Tuning a nanobody against an ArnR1-like winged helix domain

A leucine in a loop of the target, just beyond a tryptophan-bearing strand, is the landmark of this binding site. The target is an ArnR1-like winged helix-turn-helix domain-containing protein from unclassified Nitrososphaerota, possibly just one domain of it, and the binder is a nanobody. All structures and binding changes here are computed, and none has been checked by measurement.

Target sequence: MSAAYGTNLMSSVMEGKTISRKVNFRCKHEILRDILGYVKEQPRIKTHIMHHCNLSYTMLSFYLQLCIGMGLLVWDLSNSGALRITESGHRLFQVLMMLKGGM

Starting nanobody: QVQLVESGGGLVQAGGSLRLSCAASGRTDGINAMGWFRQAPGKEREFVAVVYWIGGTTDYAHSVKGRFTISRDNAKNTVYLQMNSLKPEDTAVYYCAVDIILSAIENKIYWGQGTQVTVSS

Predicted complex (target, then binder):
Amino acid sequence: MSAAYGTNLMSSVMEGKTISRKVNFRCKHEILRDILGYVKEQPRIKTHIMHHCNLSYTMLSFYLQLCIGMGLLVWDLSNSGALRITESGHRLFQVLMMLKGGM
Amino acid sequence: QVQLVESGGGLVQAGGSLRLSCAASGRTDGINAMGWFRQAPGKEREFVAVVYWIGGTTDYAHSVKGRFTISRDNAKNTVYLQMNSLKPEDTAVYYCAVDIILSAIENKIYWGQGTQVTVSS
């Protein structure tokens, strides 16, 4: 968490103004966490991922390429058109949740 | 642009075993998974088993778990289905499928011609 010192270093304070604009935009690990968290519950088609995770088509393409390329998601052959989370995807999701919540 | 050749089907008595093979050829870049589906007369095609190319993870329809085993040979782009303890209700045409990644947001499934498995009581 960006604490009262969300500027805990001067770089974080200088990003305070940038942080208010950044609060309107998720960083990459937050988007990955949102996608993996949604897909881990059950296989999801890409349009549902796009809408649930509030992504543009361009961002959906980028993150699906990343997730499939890193082996975090795969196309679910048993459920045509859907993506399924892998064991690696589950592991990364847990790491990303630890970053968000501080375990 | 992908061709699948199944083999290994036939007639077998209940309790028996069969081993199906399926080789993929052509443009096989980007294989995501290979698997088996089956279709009995008058029924919809149903999922049987899948193996994913990255990681080698497998999955099975509940009706075949513990009896069927899917395996692969990545170098030959070939998938196998070992079917043990066969039952008359396993009688169907078995189709091999390969799932090819075309782009970040698009894939295509190619199907074999099917091989008949008949289990008599």

Numbering runs sequentially along each chain, without an antibody scheme. In the starting model, the binder's Phe37, Val50 and Ile109 gather around that leucine, target Leu77. Binder Tyr52 hydrogen-bonds to target Asp76 and the Leu77 backbone, while the CDR3 loop reaches across to the target's helices.

Round 1 puts Ile105Pro and Asn107Pro into CDR3, and predicted affinity drops sharply. Binder Ile105 originally rests against target Lys46, Tyr57, Ser61 and Leu64, with a hydrogen bond from its backbone to Lys46, and binder Asn107 lies against target Trp75. The variant has no reliable modelled placement. Prolines restrict the backbone and may distort the loop, but neither mutation can be blamed alone.

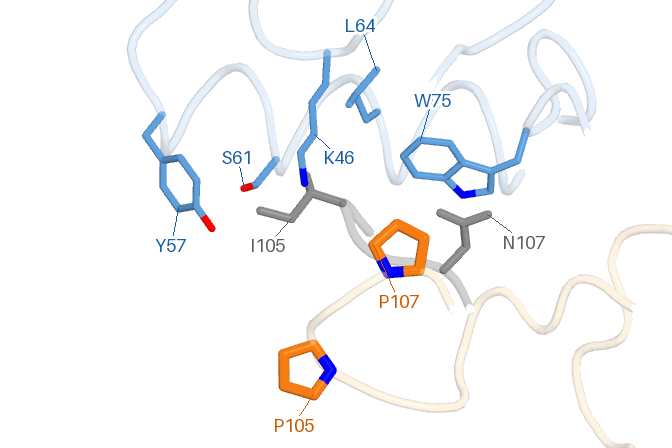
Ile105Pro and Asn107Pro overlaid on the earlier pose, with old side chains gray, new ones orange, and target Lys46, Tyr57, Ser61, Leu64 and Trp75 blue. In every panel, a dashed line is a polar contact in that particular model; the text counts only contacts that most of the models share.

Round 2 tries Ile101Arg in CDR3, and the modelled interaction loses much of its strength against the starting design. The isoleucine only grazes target Ile68 and Trp75, yet with arginine no convincing complex emerges. A long, charged side chain is probably a poor neighbour for these largely nonpolar residues.

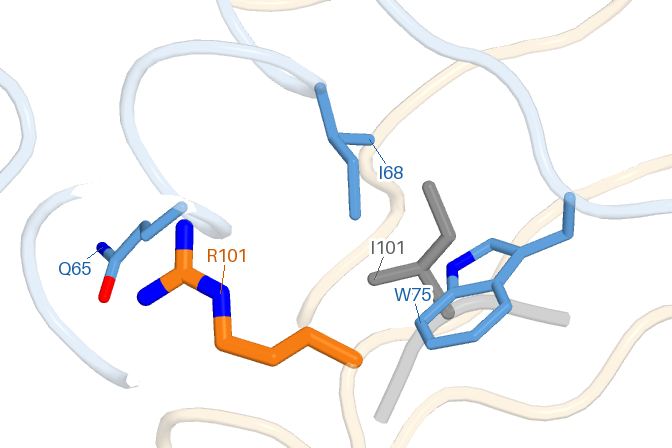
Ile101Arg beside target Gln65, Ile68 and Trp75.

Round 3 makes Asp99Glu, also in CDR3, and the prediction flags a large fall in affinity. The aspartate lies at the edge of contact with target Trp75 and Leu77, and the glutamate variant cannot be placed with confidence. The extra methylene may push a negative charge too near those hydrophobic side chains.

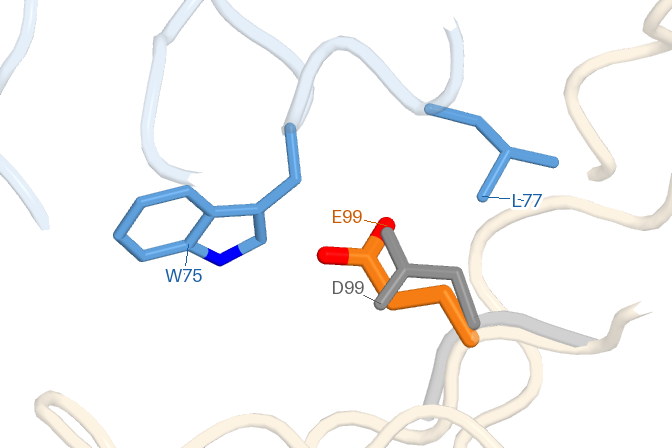
Asp99Glu overlaid on the earlier pose, with target Trp75 and Leu77.

Round 4 sets Asp99Tyr against the starting design, and its predicted binding is far inferior. The light touch on target Trp75 and Leu77 again gives way to an uncertain binding mode. Tyrosine removes the charge but brings a large, rigid ring, for which there may be no room.

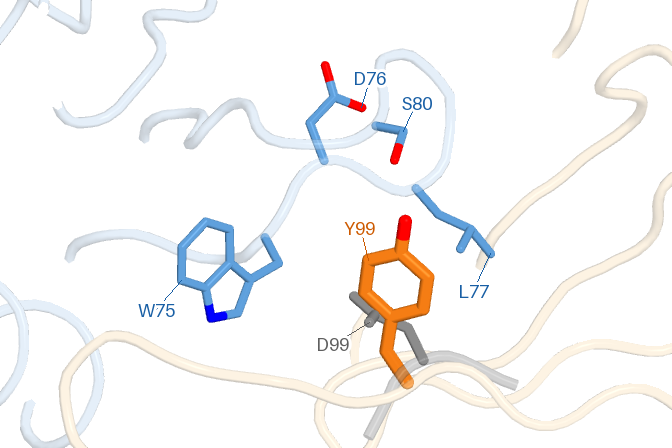
Asp99Tyr near target Trp75, Asp76, Leu77 and Ser80.

Round 5 tests Ile105Glu, and the computed verdict is that binding worsens greatly. The isoleucine's fit against target Lys46, Tyr57, Ser61 and Leu64 is replaced by no dependable arrangement. Although glutamate could in principle pair with the lysine, burying a carboxylate beside the tyrosine and leucine probably costs more than it returns.

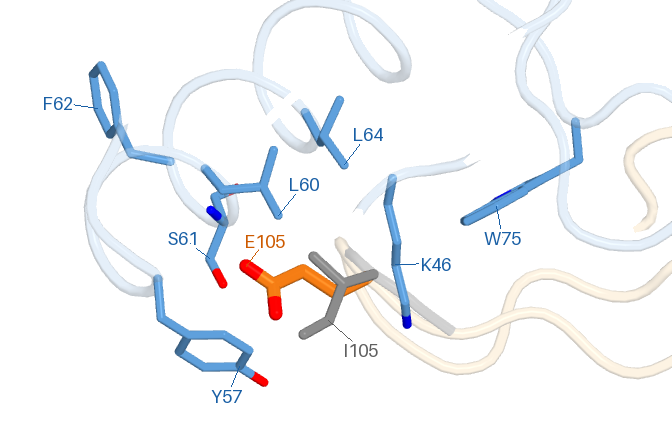
Ile105Glu overlaid on the earlier pose, among target residues including Lys46, Tyr57, Leu60 and Leu64.

In round 6, Thr57Asp in CDR2 together with Ile105Arg makes predicted binding much weaker. Binder Thr57 has no consistent contact with the target, whereas Ile105 is lodged against its helices, and the variant finds no trustworthy position. The effects cannot be separated, but the result fits the idea that position 105 tolerates charge poorly. The starting design remains the best so far.

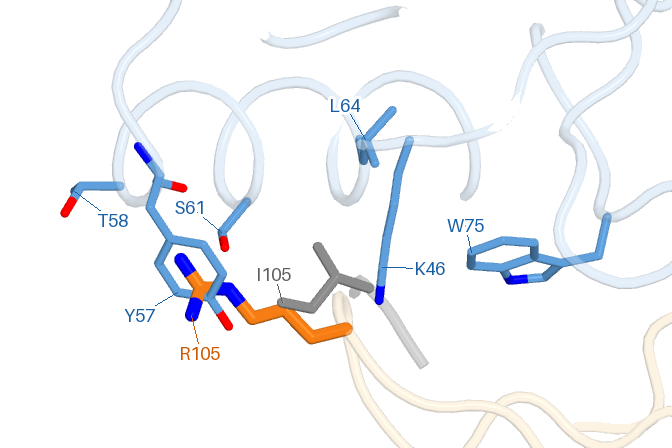
Ile105Arg overlaid on the earlier pose, near target Lys46, Tyr57, Ser61 and Leu64.

Round 7 combines Met34Asp in CDR1 with Ala104Gly in CDR3, and predicted affinity rises sharply. Position 34 just brushes target Leu77 both before and after. Alanine at 104 presses on target Ser61 and Gln65, while glycine only skims Gln65 and Ile68. Elsewhere, binder Asp99 now settles against Leu77. Glycine's small size and flexibility may let CDR3 seat itself better, though the credit belongs to the pair. Both mutations are carried forward.

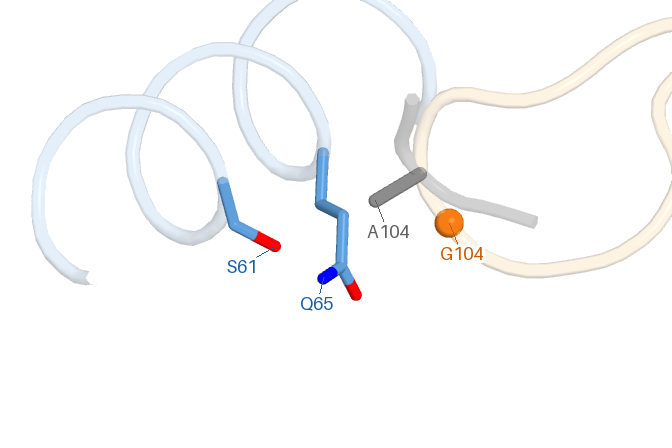
Ala104Gly beside target Ser61 and Gln65.

Round 8 makes Ile54Val in CDR2, and the modelled interaction gains strength over the best design so far. Isoleucine contacts target Gly71, whereas valine contacts both Gly71 and Val74, and binder Ile101 now leans on target Ile68. Being one carbon smaller may let this branched side chain sit closer to the target's strand. The valine is kept.

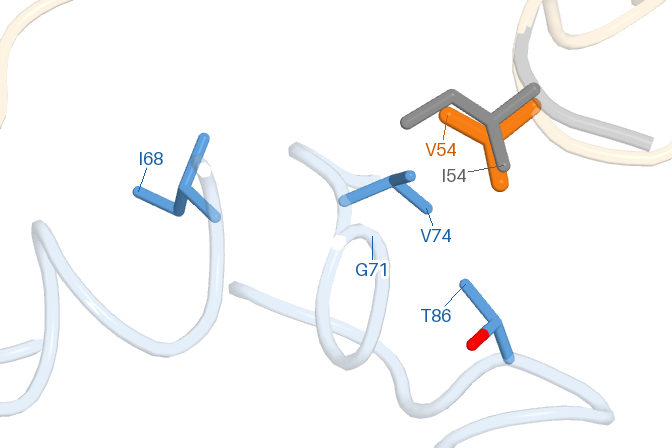
Ile54Val with target Ile68, Gly71, Val74 and Thr86.

Round 9 introduces Gly104His, which registers as a large predicted loss of affinity. Where glycine hardly reaches target Gln65, histidine lies against it and forms a hydrogen bond. Next door, binder Ile105 trades its contact with Gln65 for one with target Tyr57. These contacts do not explain so large a loss, although the loop may favor a shape that glycine adopts more easily.

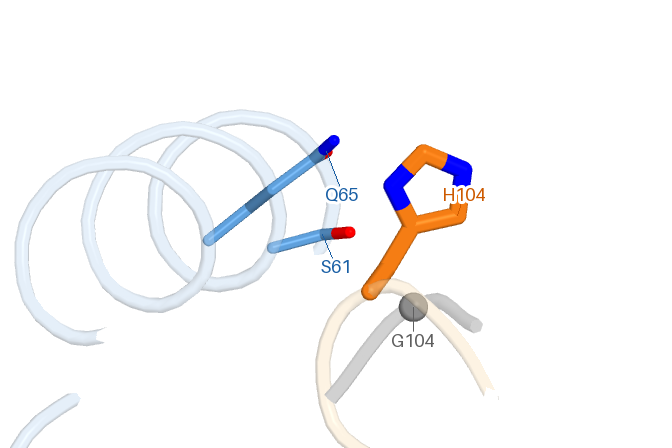
Gly104His beside target Ser61 and Gln65.

Round 10 compares Asn32Tyr, in CDR1, with the best design so far, and its computed binding proves far poorer. The asparagine rests on target Trp75 and hydrogen-bonds to its backbone, while the variant yields no credible complex. A short amide suits pairing with an exposed strand backbone, and tyrosine is probably too long to do the same job.

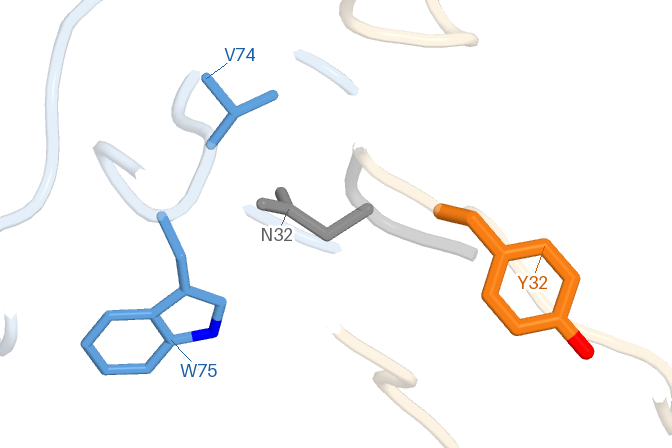
Asn32Tyr overlaid on the earlier pose, with target Val74 and Trp75.

Round 11 pairs Val54Ser with Ile105Tyr, and the predicted verdict is much worse binding. Serine keeps only a faint touch on target Gly71 and Val74. Tyrosine still meets target Lys46, Ser61, Leu64 and Gln65, but loses Leu60, and its backbone hydrogen bond moves from Lys46 to Trp75. Looser contact at 54, excess bulk at 105, or both could be responsible.

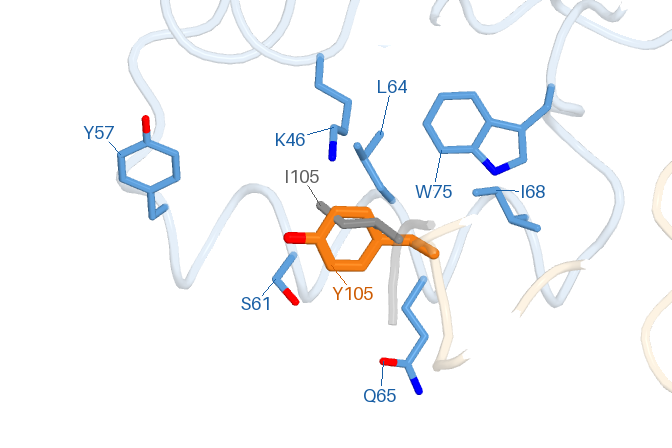
Ile105Tyr among target residues including Lys46, Ser61, Leu64, Gln65 and Trp75.

In round 12, Gly104Tyr makes predicted binding weaker. The ring gains a firmer contact with target Gln65, but its neighbours give up some of theirs. Binder Ile101 leaves target Ile68, and binder Ile105 no longer nestles against Lys46 or Gln65, though it picks up Tyr57. A side chain at 104 seems to disturb the seating of the surrounding loop, and glycine stays.

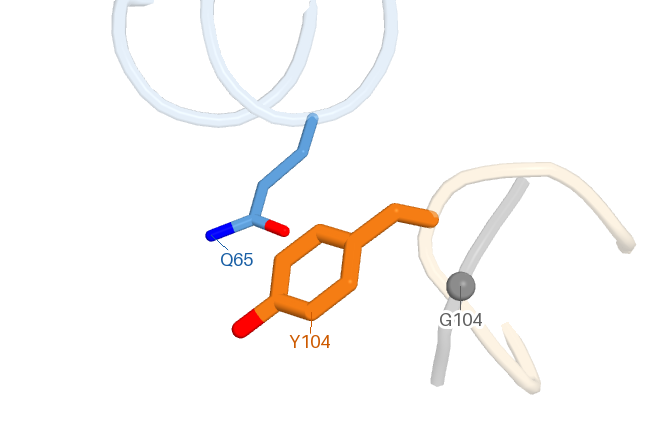
Gly104Tyr beside target Gln65.

Round 13 tries Asp99Gln, and predicted affinity goes up. Both side chains lie against target Leu77, and the only other change is that binder Ile105 loses contact with target Gln65, so the contacts alone do not explain the gain. A neutral amide is plausibly cheaper to bury beside leucine than a carboxylate, and easier to fit than a ring. That agrees with the glutamate and tyrosine results, although those come from the starting design. Glutamine is carried forward.

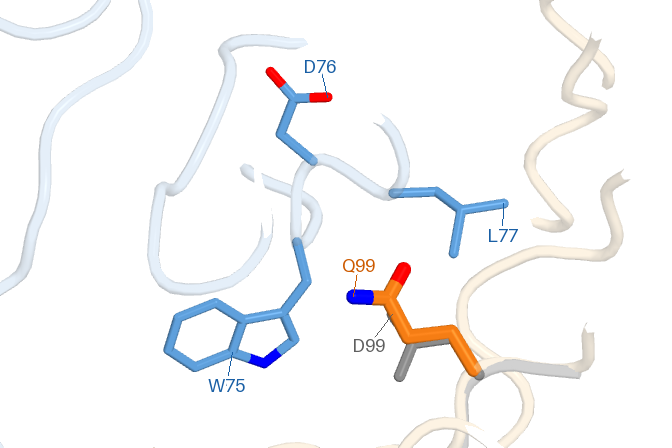
Asp99Gln with target Trp75, Asp76 and Leu77.

Round 14 brings Ala33Trp in CDR1 and Glu106His in CDR3, and the modelled interaction loses a great deal of strength. The alanine sits just within reach of target Leu77, and the glutamate forms a salt bridge with target Lys46. The variant's position on the target is unresolved. Crowding by tryptophan and loss of the charge pair are both plausible causes.

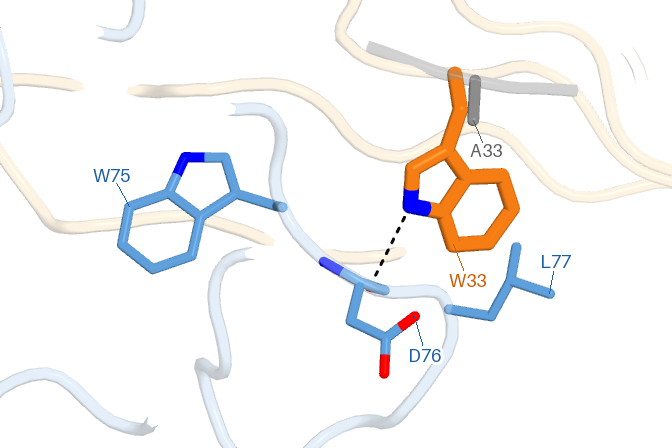
Ala33Trp near target Trp75, Asp76 and Leu77.

Round 15 makes Val54Leu, and the prediction signals lower affinity. Leucine holds on to target Gly71 but loses Val74, even as binder Ile105 regains target Gln65. Leucine thus repeats the contact pattern of isoleucine, which suggests that both are a little too large for this spot.

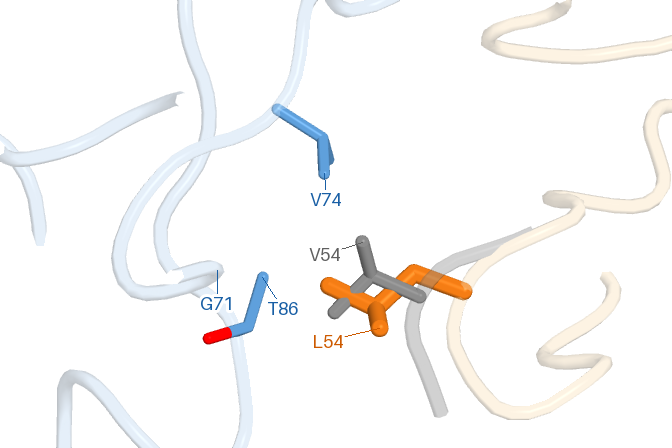
Val54Leu with target Gly71, Val74 and Thr86.

Round 16 sets Gly104His against the best design so far, which now carries Gln99, and its predicted binding is inferior. Histidine again turns a glancing contact with target Gln65 into a close one, this time without the hydrogen bond. The contacts offer no clear cause, but a loss in both backgrounds supports a preference for glycine.

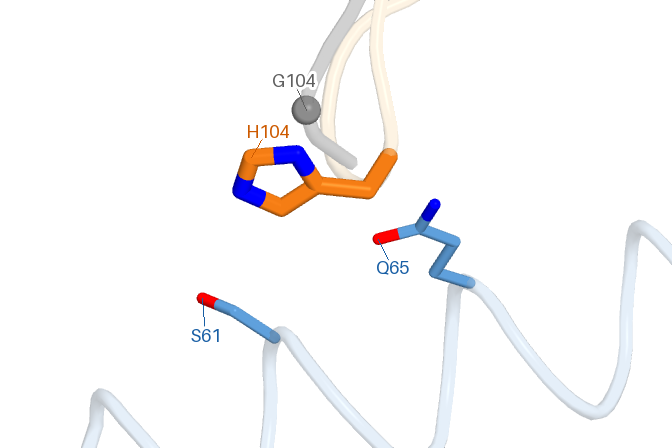
Gly104His with target Ser61 and Gln65.

The best design overall carries Met34Asp, Ile54Val, Asp99Gln and Ala104Gly. It is predicted to bind far better than the starting nanobody, and its interface is modelled with confidence.

Final nanobody: QVQLVESGGGLVQAGGSLRLSCAASGRTDGINADGWFRQAPGKEREFVAVVYWVGGTTDYAHSVKGRFTISRDNAKNTVYLQMNSLKPEDTAVYYCAVQIILSGIENKIYWGQGTQVTVSS

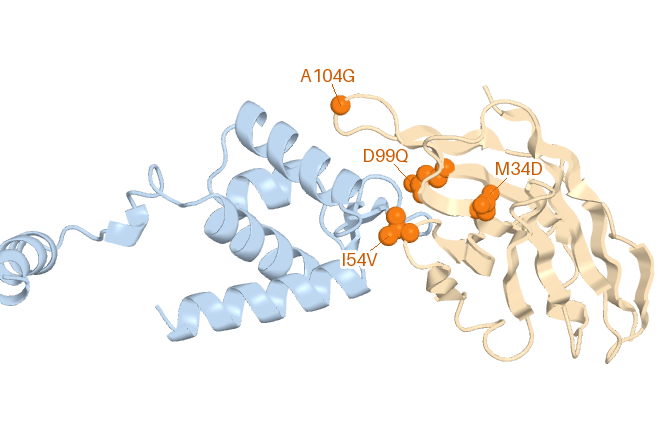
The whole final complex, with the target pale blue, the binder pale orange and the side chains that differ from the start as orange spheres.

Around target Leu77, the predictions favor a mostly hydrophobic cradle of binder Phe37, Val50 and Ile109, completed by a neutral glutamine at 99. Along the adjoining strand, they favor the short amide of binder Asn32 at the Trp75 backbone, and a compact valine at 54 against Gly71 and Val74. The final model also includes the hydrogen bonds of binder Tyr52, binder Phe47 against target Ser78, and a salt bridge from binder Asp59 to target Arg84. These positions, like 37, 50 and 109, are untested by mutation.

On the helical side, the predictions favor aliphatic side chains, with binder Ile101 on target Ile68 and binder Ile105 among Lys46, Tyr57, Leu60, Ser61 and Leu64. Between them, glycine at 104 fares best, though its gain over alanine cannot be separated from Met34Asp. Target Lys46 is held by the Ile105 backbone and the negative charge of binder Glu106, while binder Asn107 rests on target Trp75.

The predictions disfavor glutamate at binder positions 99 and 105, arginine at 101, rings at 32, 99 and 104, and the larger aliphatic side chains at 54. Prolines at 105 and 107, arginine or tyrosine at 105, serine at 54, tryptophan at 33 and histidine at 106 are also suspect, but appear only in paired mutations. Against this target, a smaller or uncharged side chain can do more for predicted binding than a bulky one that adds a contact of its own.